Binder substitutions against a bacterial phage protein

The target is a phage protein from bacteria.

Target sequence: MTNIVYRIQDADGRGPWKLGFSRHWVEDRDDHDLLIPWYREFGRVDQRAIVGMHIGCGCRTEEQLRRWFTPTEYARLVEFGYRAVQMEVGRILAESNIQCVFERVRPLRWDVEPFALYEIGVKGVTA

Starting minibinder sequence: MTLAEIFPNPTLDQLFALLEIGDELIKQGKTESPEFKDIVKFLKDWQDKNEGVIDLQAPKYIR

In silico complex, binder last:
């Protein structure tokens, strides 16, 4: 069974949720109070040993991903070298209305398909 | 004593506890403190050594 996940990641396959980094790209107008990190949402599920797999978080749909990233936030992350990607993953270890945690045989940077979550820089057209 | 000397083989619970401490230091405006910088370095070094094993996630709302 093939599962597809959408996420934003840099060239190394890392998400933009590095400690202390969000202040450089997150918009300060609308608070995403319901957009909590996966370890707070799924904590106990995360503690099972997962040997030989690569673990990440992401969204099951592009619409979920747009809830996490506004057009402005996305444009800022693209300036930092991030891209929206879709990827085939193995099992979905946990999921909710806002995110999922998945396992993958290959590293998160490999075999990904970049896509435009929003249009950037197109005159007269945005997200 | 460095965090790497204290936690040579951190568990996932220990890594997440360090993320929570870092988040609290950010809320307190202590991002220039040695404590915060030590946590950032430790987590970055750990993630570099464990590339692709697990993607650590700090809370989004940090300002």
């Amino acid at each position: 069974m093939t599962n597809i996940v959408y996420r934003i990641q840099d060239a190394d396959g890392r998400g933009p949720w590095k400690l202390g980094f969000s202040r450089h790209w997150v918009e300060d107008r609308d608070d995403h109070d319901l957009l909590i990190p996966w370890y707070r949402e799924f904590g106990r599920v995360d503690q099972r040993a997962i040997v030989g797999m690569h673990i990440g978080c992401g969204c099951r749909t592009e619409e979920q991903l747009r809830r996490w990233f506004t057009p402005t936030e996305y444009a800022r992350l693209v300036e930092f070298g991030y891209r929206a990607v879709q990827m085939e993953v193995g099992r979905i270890l946990a999921e909710s209305n806002i995110q999922c945690v998945f396992e993958r045989v290959r590293p998160l940077r490999w075999d990904v398909e970049p896509f435009a979550l929003y249009e950037i820089g197109v005159k007269g057209v945005t997200a | 004593m460095t965090l790497a000397e204290i936690f040579p083989n951190p568990t996932l619970d220990q890594l997440f506890a360090l993320l929570e401490i870092g988040d609290e230091l950010i809320k307190q405006g202590k991002t220039e403190s040695p404590e915060f910088k030590d946590i950032v370095k430790f987590l970055k070094d750990w993630q570099d050594k464990n590339e692709g094993v697990i993607d650590l996630q700090a809370p989004k709302y940090i300002r």

All structures and binding effects described here are computed, and none has been measured by experiment.

1. F16->E, in the binder's first helix, is computed to be unfavorable. The phenylalanine rests against target W38 and Y39, whereas the mutant cannot be placed on the target with confidence. A carboxylate is probably a poor replacement for a ring on this aromatic patch. The starting design remains the template.

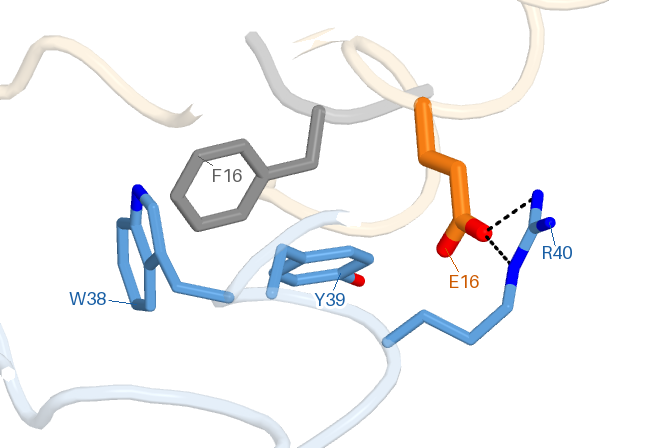
F16->E beside target W38, Y39 and R40, with the old side chain in gray, the new one in orange and target residues in blue. Dashes in these pictures mark polar contacts in a single prediction; the description keeps to bonds found in a majority of the models.

2. L43->I, in the second helix, is predicted to be tolerated. The leucine only grazes target L19, so little may depend on its shape. The mutant's pose is uncertain, however, which limits that reading, and the template keeps L43.

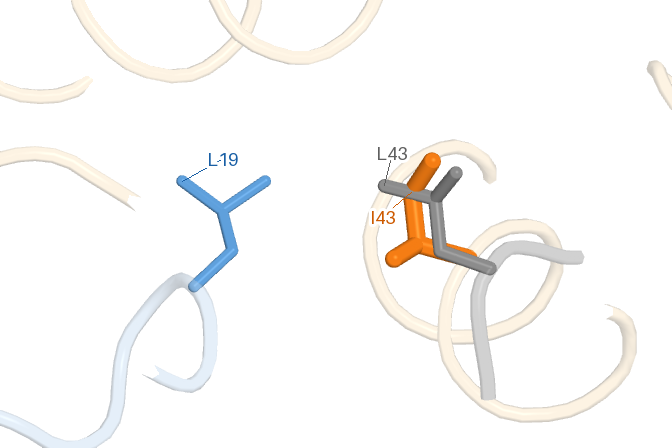
L43->I shown with target L19.

3. T31->S, in the loop between the helices, leaves computed binding about level. Either hydroxyl hydrogen-bonds to target R23, suggesting that the threonine methyl adds little. Binder K27 also comes close to the like-charged target R40. The substitution is not kept.

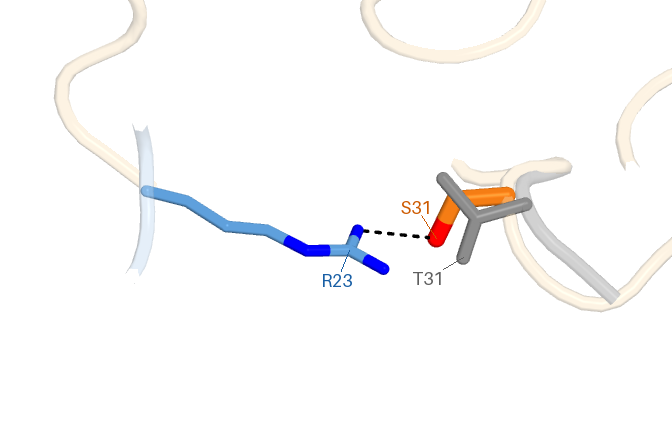
T31->S shown with target R23.

4. K44->D, in the second helix, gives a predicted gain. The lysine has no lasting contact, while the aspartate lightly touches target K18. Reversing the charge plausibly suits this basic neighbor. Farther away, binder Y61 gains a backbone hydrogen bond to target S22 and contact with R23, so the benefit may not be wholly local. This mutant becomes the template.

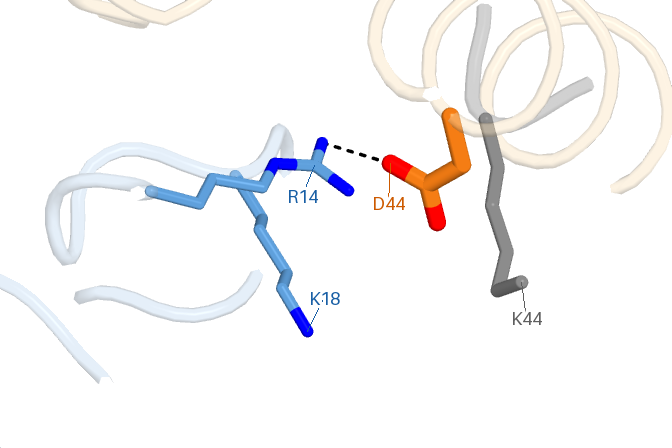
K44->D near target R14 and K18.

5. With Q57->T, in the binder's C-terminal loop, computed binding goes down. Glutamine lies against target W17 and P37 and hydrogen-bonds to the W38 backbone. Threonine retains only the W17 contact, probably because it is too short to reach the rest. Binder E20 also loses its hydrogen bond to target Y39, and binder A58 and P59 lose packing. Q57 stays.

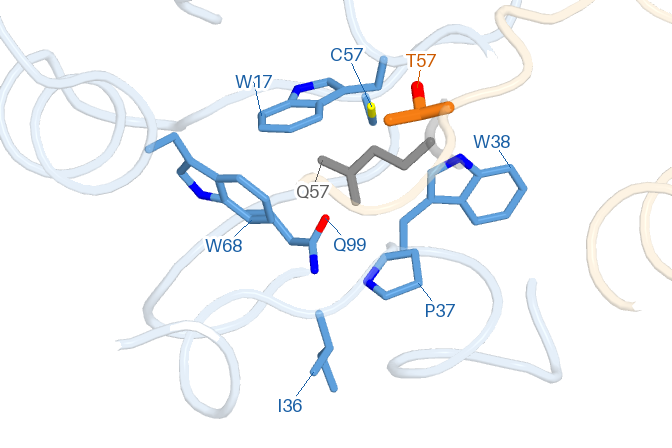
Q57->T among target residues including W17, P37, W38 and C57.

6. E51->Q, just past the second helix, is computed to be neutral. The glutamate brushes target D12, H54 and R109, and the glutamine settles against D12. With both acidic and basic neighbors, this site may have little preference for a charge. The template is unchanged.

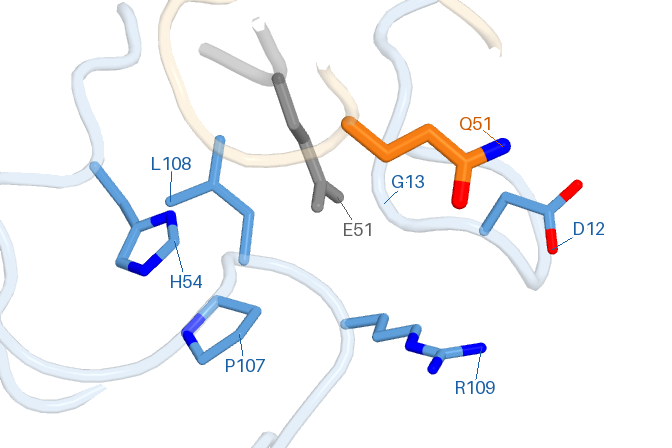
E51->Q near target D12, H54 and R109.

7. G52->W, in the C-terminal loop, brings no clear predicted gain or loss. Glycine makes a backbone hydrogen bond with the main chain of target I55. The tryptophan lacks it and only skims target H54 and I55, so the large ring appears to find no pocket to fill. G52 is retained.

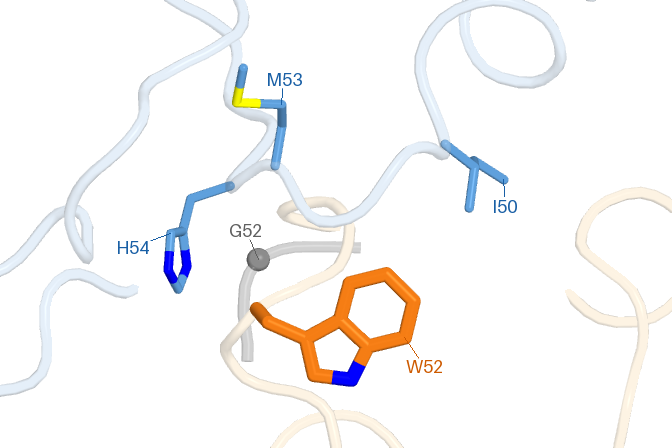
G52->W near target I50, M53 and H54, with the old binder superimposed on the new pose.

8. The Y61->D mutant, altered near the C terminus, is expected to be a stronger binder. Aspartate preserves the tyrosine's backbone hydrogen bonds to target S22 and R23 and its packing on R23, adding contact with G20 and a salt bridge to R23. A compact polar residue seems to fit here better than a ring. Neighboring binder K60 shifts from target V26 and the W68 backbone toward L35 and a hydrogen bond with H32. D61 enters the template.

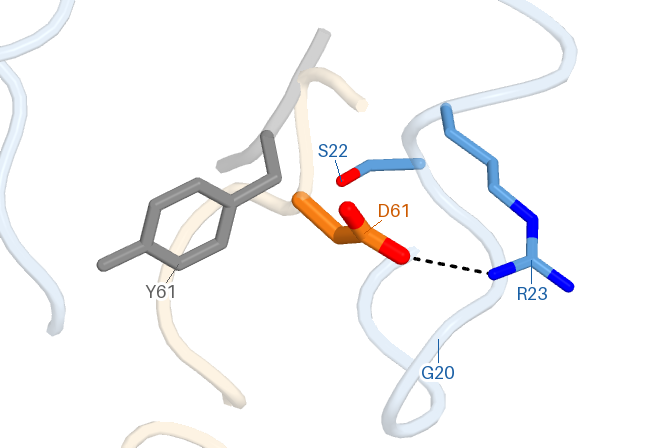
Y61->D beside target G20, S22 and R23.

9. V53->R and D61->S, both in the C-terminal loop, are together predicted to be advantageous. Arginine keeps the valine's backbone pairing with target I55, lies along H54 and hydrogen-bonds to the target G52 backbone. Serine gives up the salt bridge to target R23 but holds the backbone bonds and adds a side-chain hydrogen bond to S22. Elsewhere, binder L19 meets target L19, while binder E51 loses a salt bridge to target R109. Neither substitution can be credited alone, and both are carried forward.

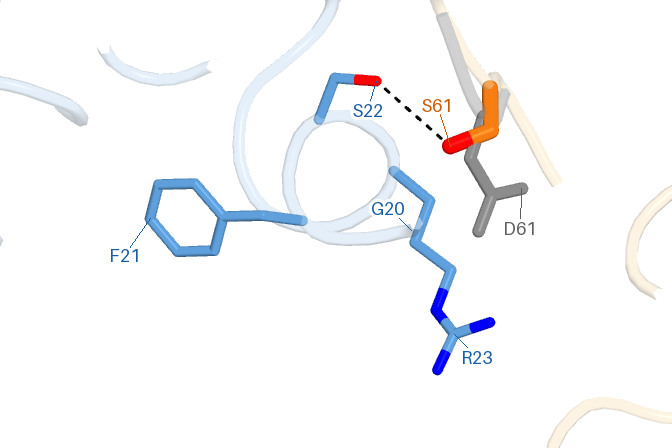
D61->S beside target G20, F21, S22 and R23.

10. K60->I, in the same loop, is predicted to be tolerated. The lysine contacts target W17 and H32 and hydrogen-bonds to H32, but sits near the positive R29. Isoleucine loses the bond and the charge while nestling among W17, V26, H32 and L35. Extra nonpolar contact may offset the lost polar one. The template keeps K60.

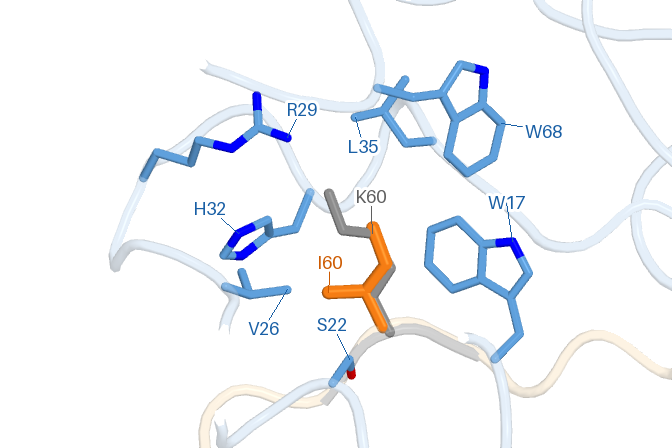
K60->I among target W17, V26, R29, H32 and L35.

11. Q57->I produces a predicted loss. Isoleucine touches the same target residues as glutamine (W17, P37, W38 and C57) but cannot hydrogen-bond to the W38 backbone. Binder R53 also loses its bond to target G52. Threonine and isoleucine both lack the amide, which points to its hydrogen bond as important, although their shared branching near the backbone could also contribute. The mutant is set aside.

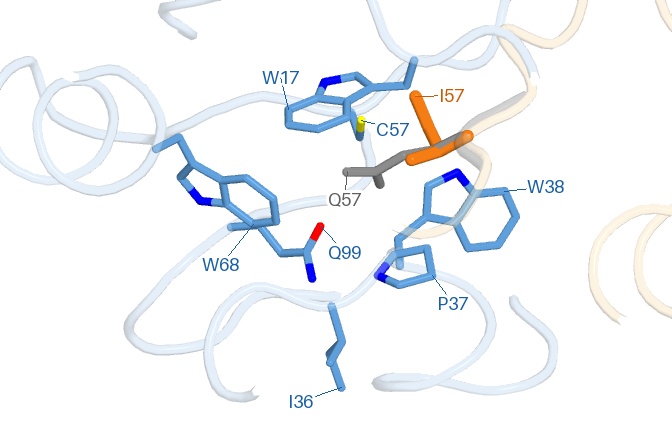
Q57->I among target W17, P37, W38 and C57.

12. Computed binding hardly moves with D13->L, in the first helix. A salt bridge to target R44 gives way to a glancing contact, and binder Q47 leaves target R14. The ion pair seems to contribute little, perhaps because water competes for it. D13 remains.

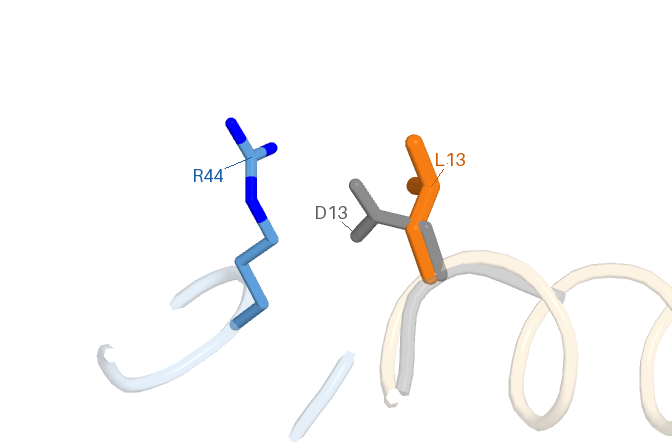
D13->L shown with target R44.

13. K60->E is predicted to be severely damaging. Glutamate abandons the lysine's contacts with target W17 and H32, turning to S22 and the G20 backbone. Binder Q57 loses contact with target C57, and binder S61 loses its backbone bond to S22. Since isoleucine is tolerated, the likely problem is placing a carboxylate in a largely nonpolar site, more than losing the positive charge. The template is unchanged.

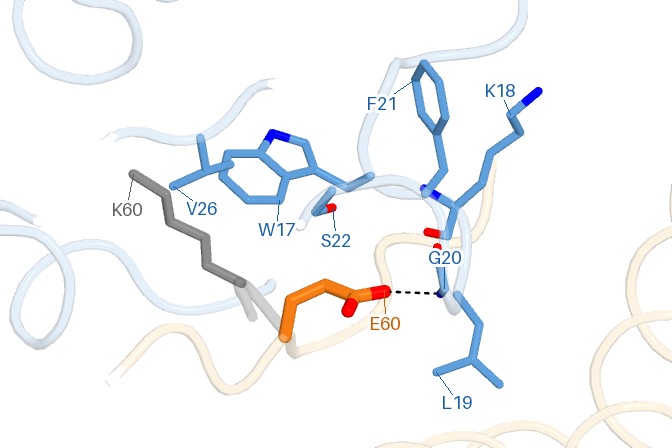
K60->E near target W17, G20, S22 and V26.

14. L56->G, in the C-terminal loop, gives a large predicted loss. Leucine has only marginal contact with target W17, and glycine actually gains a backbone hydrogen bond to W38, so the local contacts do not explain the result. Binder E20 loses its hold on target Y39, and binder I39 leaves target L19. Glycine may loosen the loop or remove support within the binder. L56 stays.

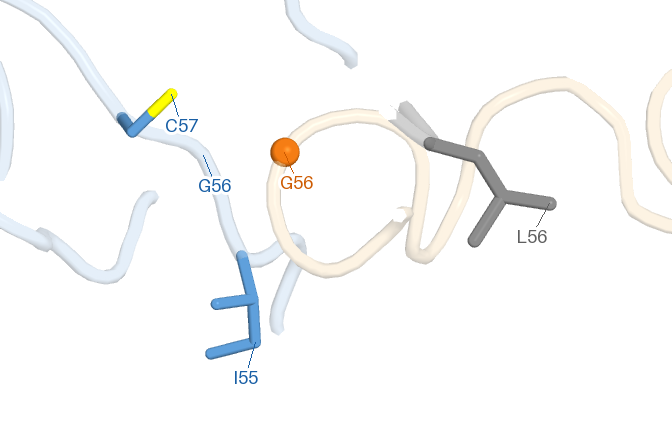
L56->G near target I55, G56 and C57, with the old binder superimposed on the new pose.

15. D55->E, in the same loop, is computed to be highly favorable. Glutamate preserves the salt bridge to target R7, the hydrogen bond to the G15 backbone and the main-chain pairing with I55. It trades contact with R14 for W17 and hydrogen-bonds to the C57 backbone, while its own backbone bonds to W38. The extra methylene probably lets the carboxylate reach more partners. Binder I54 gains contact with target I50, and binder K60 with target V26 and W68, though binder L19, T31 and Q47 lose contacts. This mutant becomes the template.

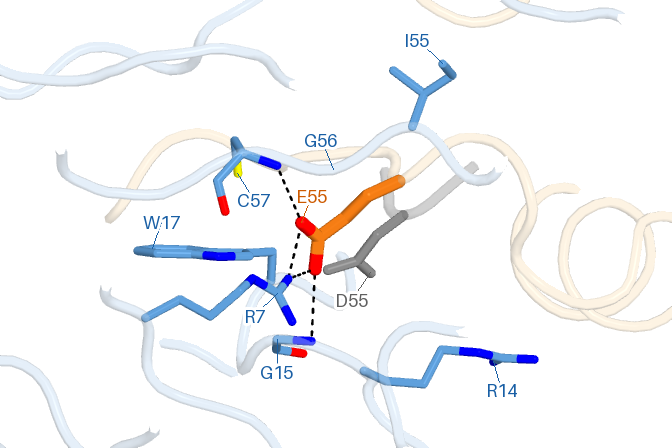
D55->E among target R7, G15, W17, I55 and C57.

16. R63->E, at the C terminus, is expected to make a weaker binder. Arginine only brushes target R23, and glutamate has no persistent partner. These sparse contacts do not explain the loss, but repulsion from target D28, which pairs with binder R63 in the starting design, is a possibility. R63 is retained.

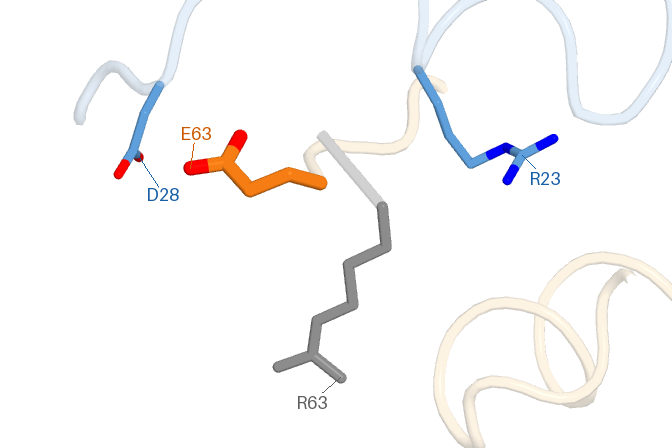
R63->E near target R23 and D28.

The best design overall is mutant 15, which differs from the start by K44->D, V53->R, D55->E and Y61->S. Its predicted binding is far better than the starting design's, and its interface is modeled with confidence.

Final sequence: MTLAEIFPNPTLDQLFALLEIGDELIKQGKTESPEFKDIVKFLDDWQDKNEGRIELQAPKSIR

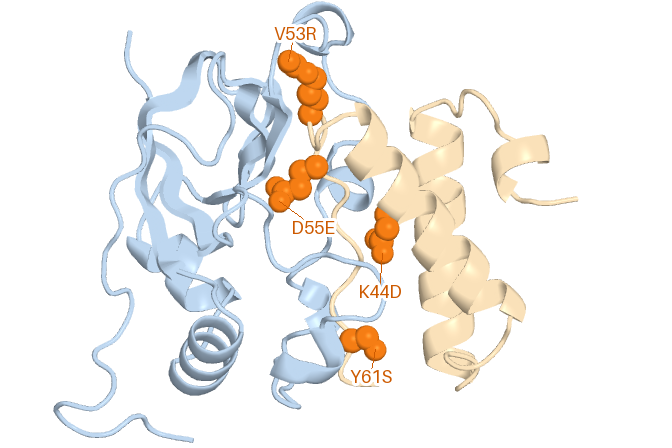
The final complex, with the target in pale blue, the binder in pale orange and side chains that differ from the start as orange spheres.

The predictions favor a binder whose C-terminal loop pairs its backbone with target I55, W17 and R23. Within that loop, position 55 prefers the reach of glutamate, which engages target R7 and the G15 and C57 backbones. Position 57 favors glutamine, combining packing around target W17 and P37 with a hydrogen bond to W38. Position 60 accepts lysine or isoleucine, both of which offer aliphatic surface to target W17. A small polar residue suits position 61, with serine supported only in combination with binder R53.

On the helices, the models favor keeping F16 against target W38 and Y39, and an acid at position 44, which in the final complex forms a salt bridge with target K18. Binder F36, I39 and V40 cover target L19, and binder E20, D23 and D48 pair with target R40 or R14, but none of these positions is varied. The substitutions tried at 13, 31, 43, 51 and 52 make little computed difference. The predictions argue most strongly against glutamate at 60 and glycine at 56, and also against glutamate at 16 or 63 and threonine or isoleucine at 57.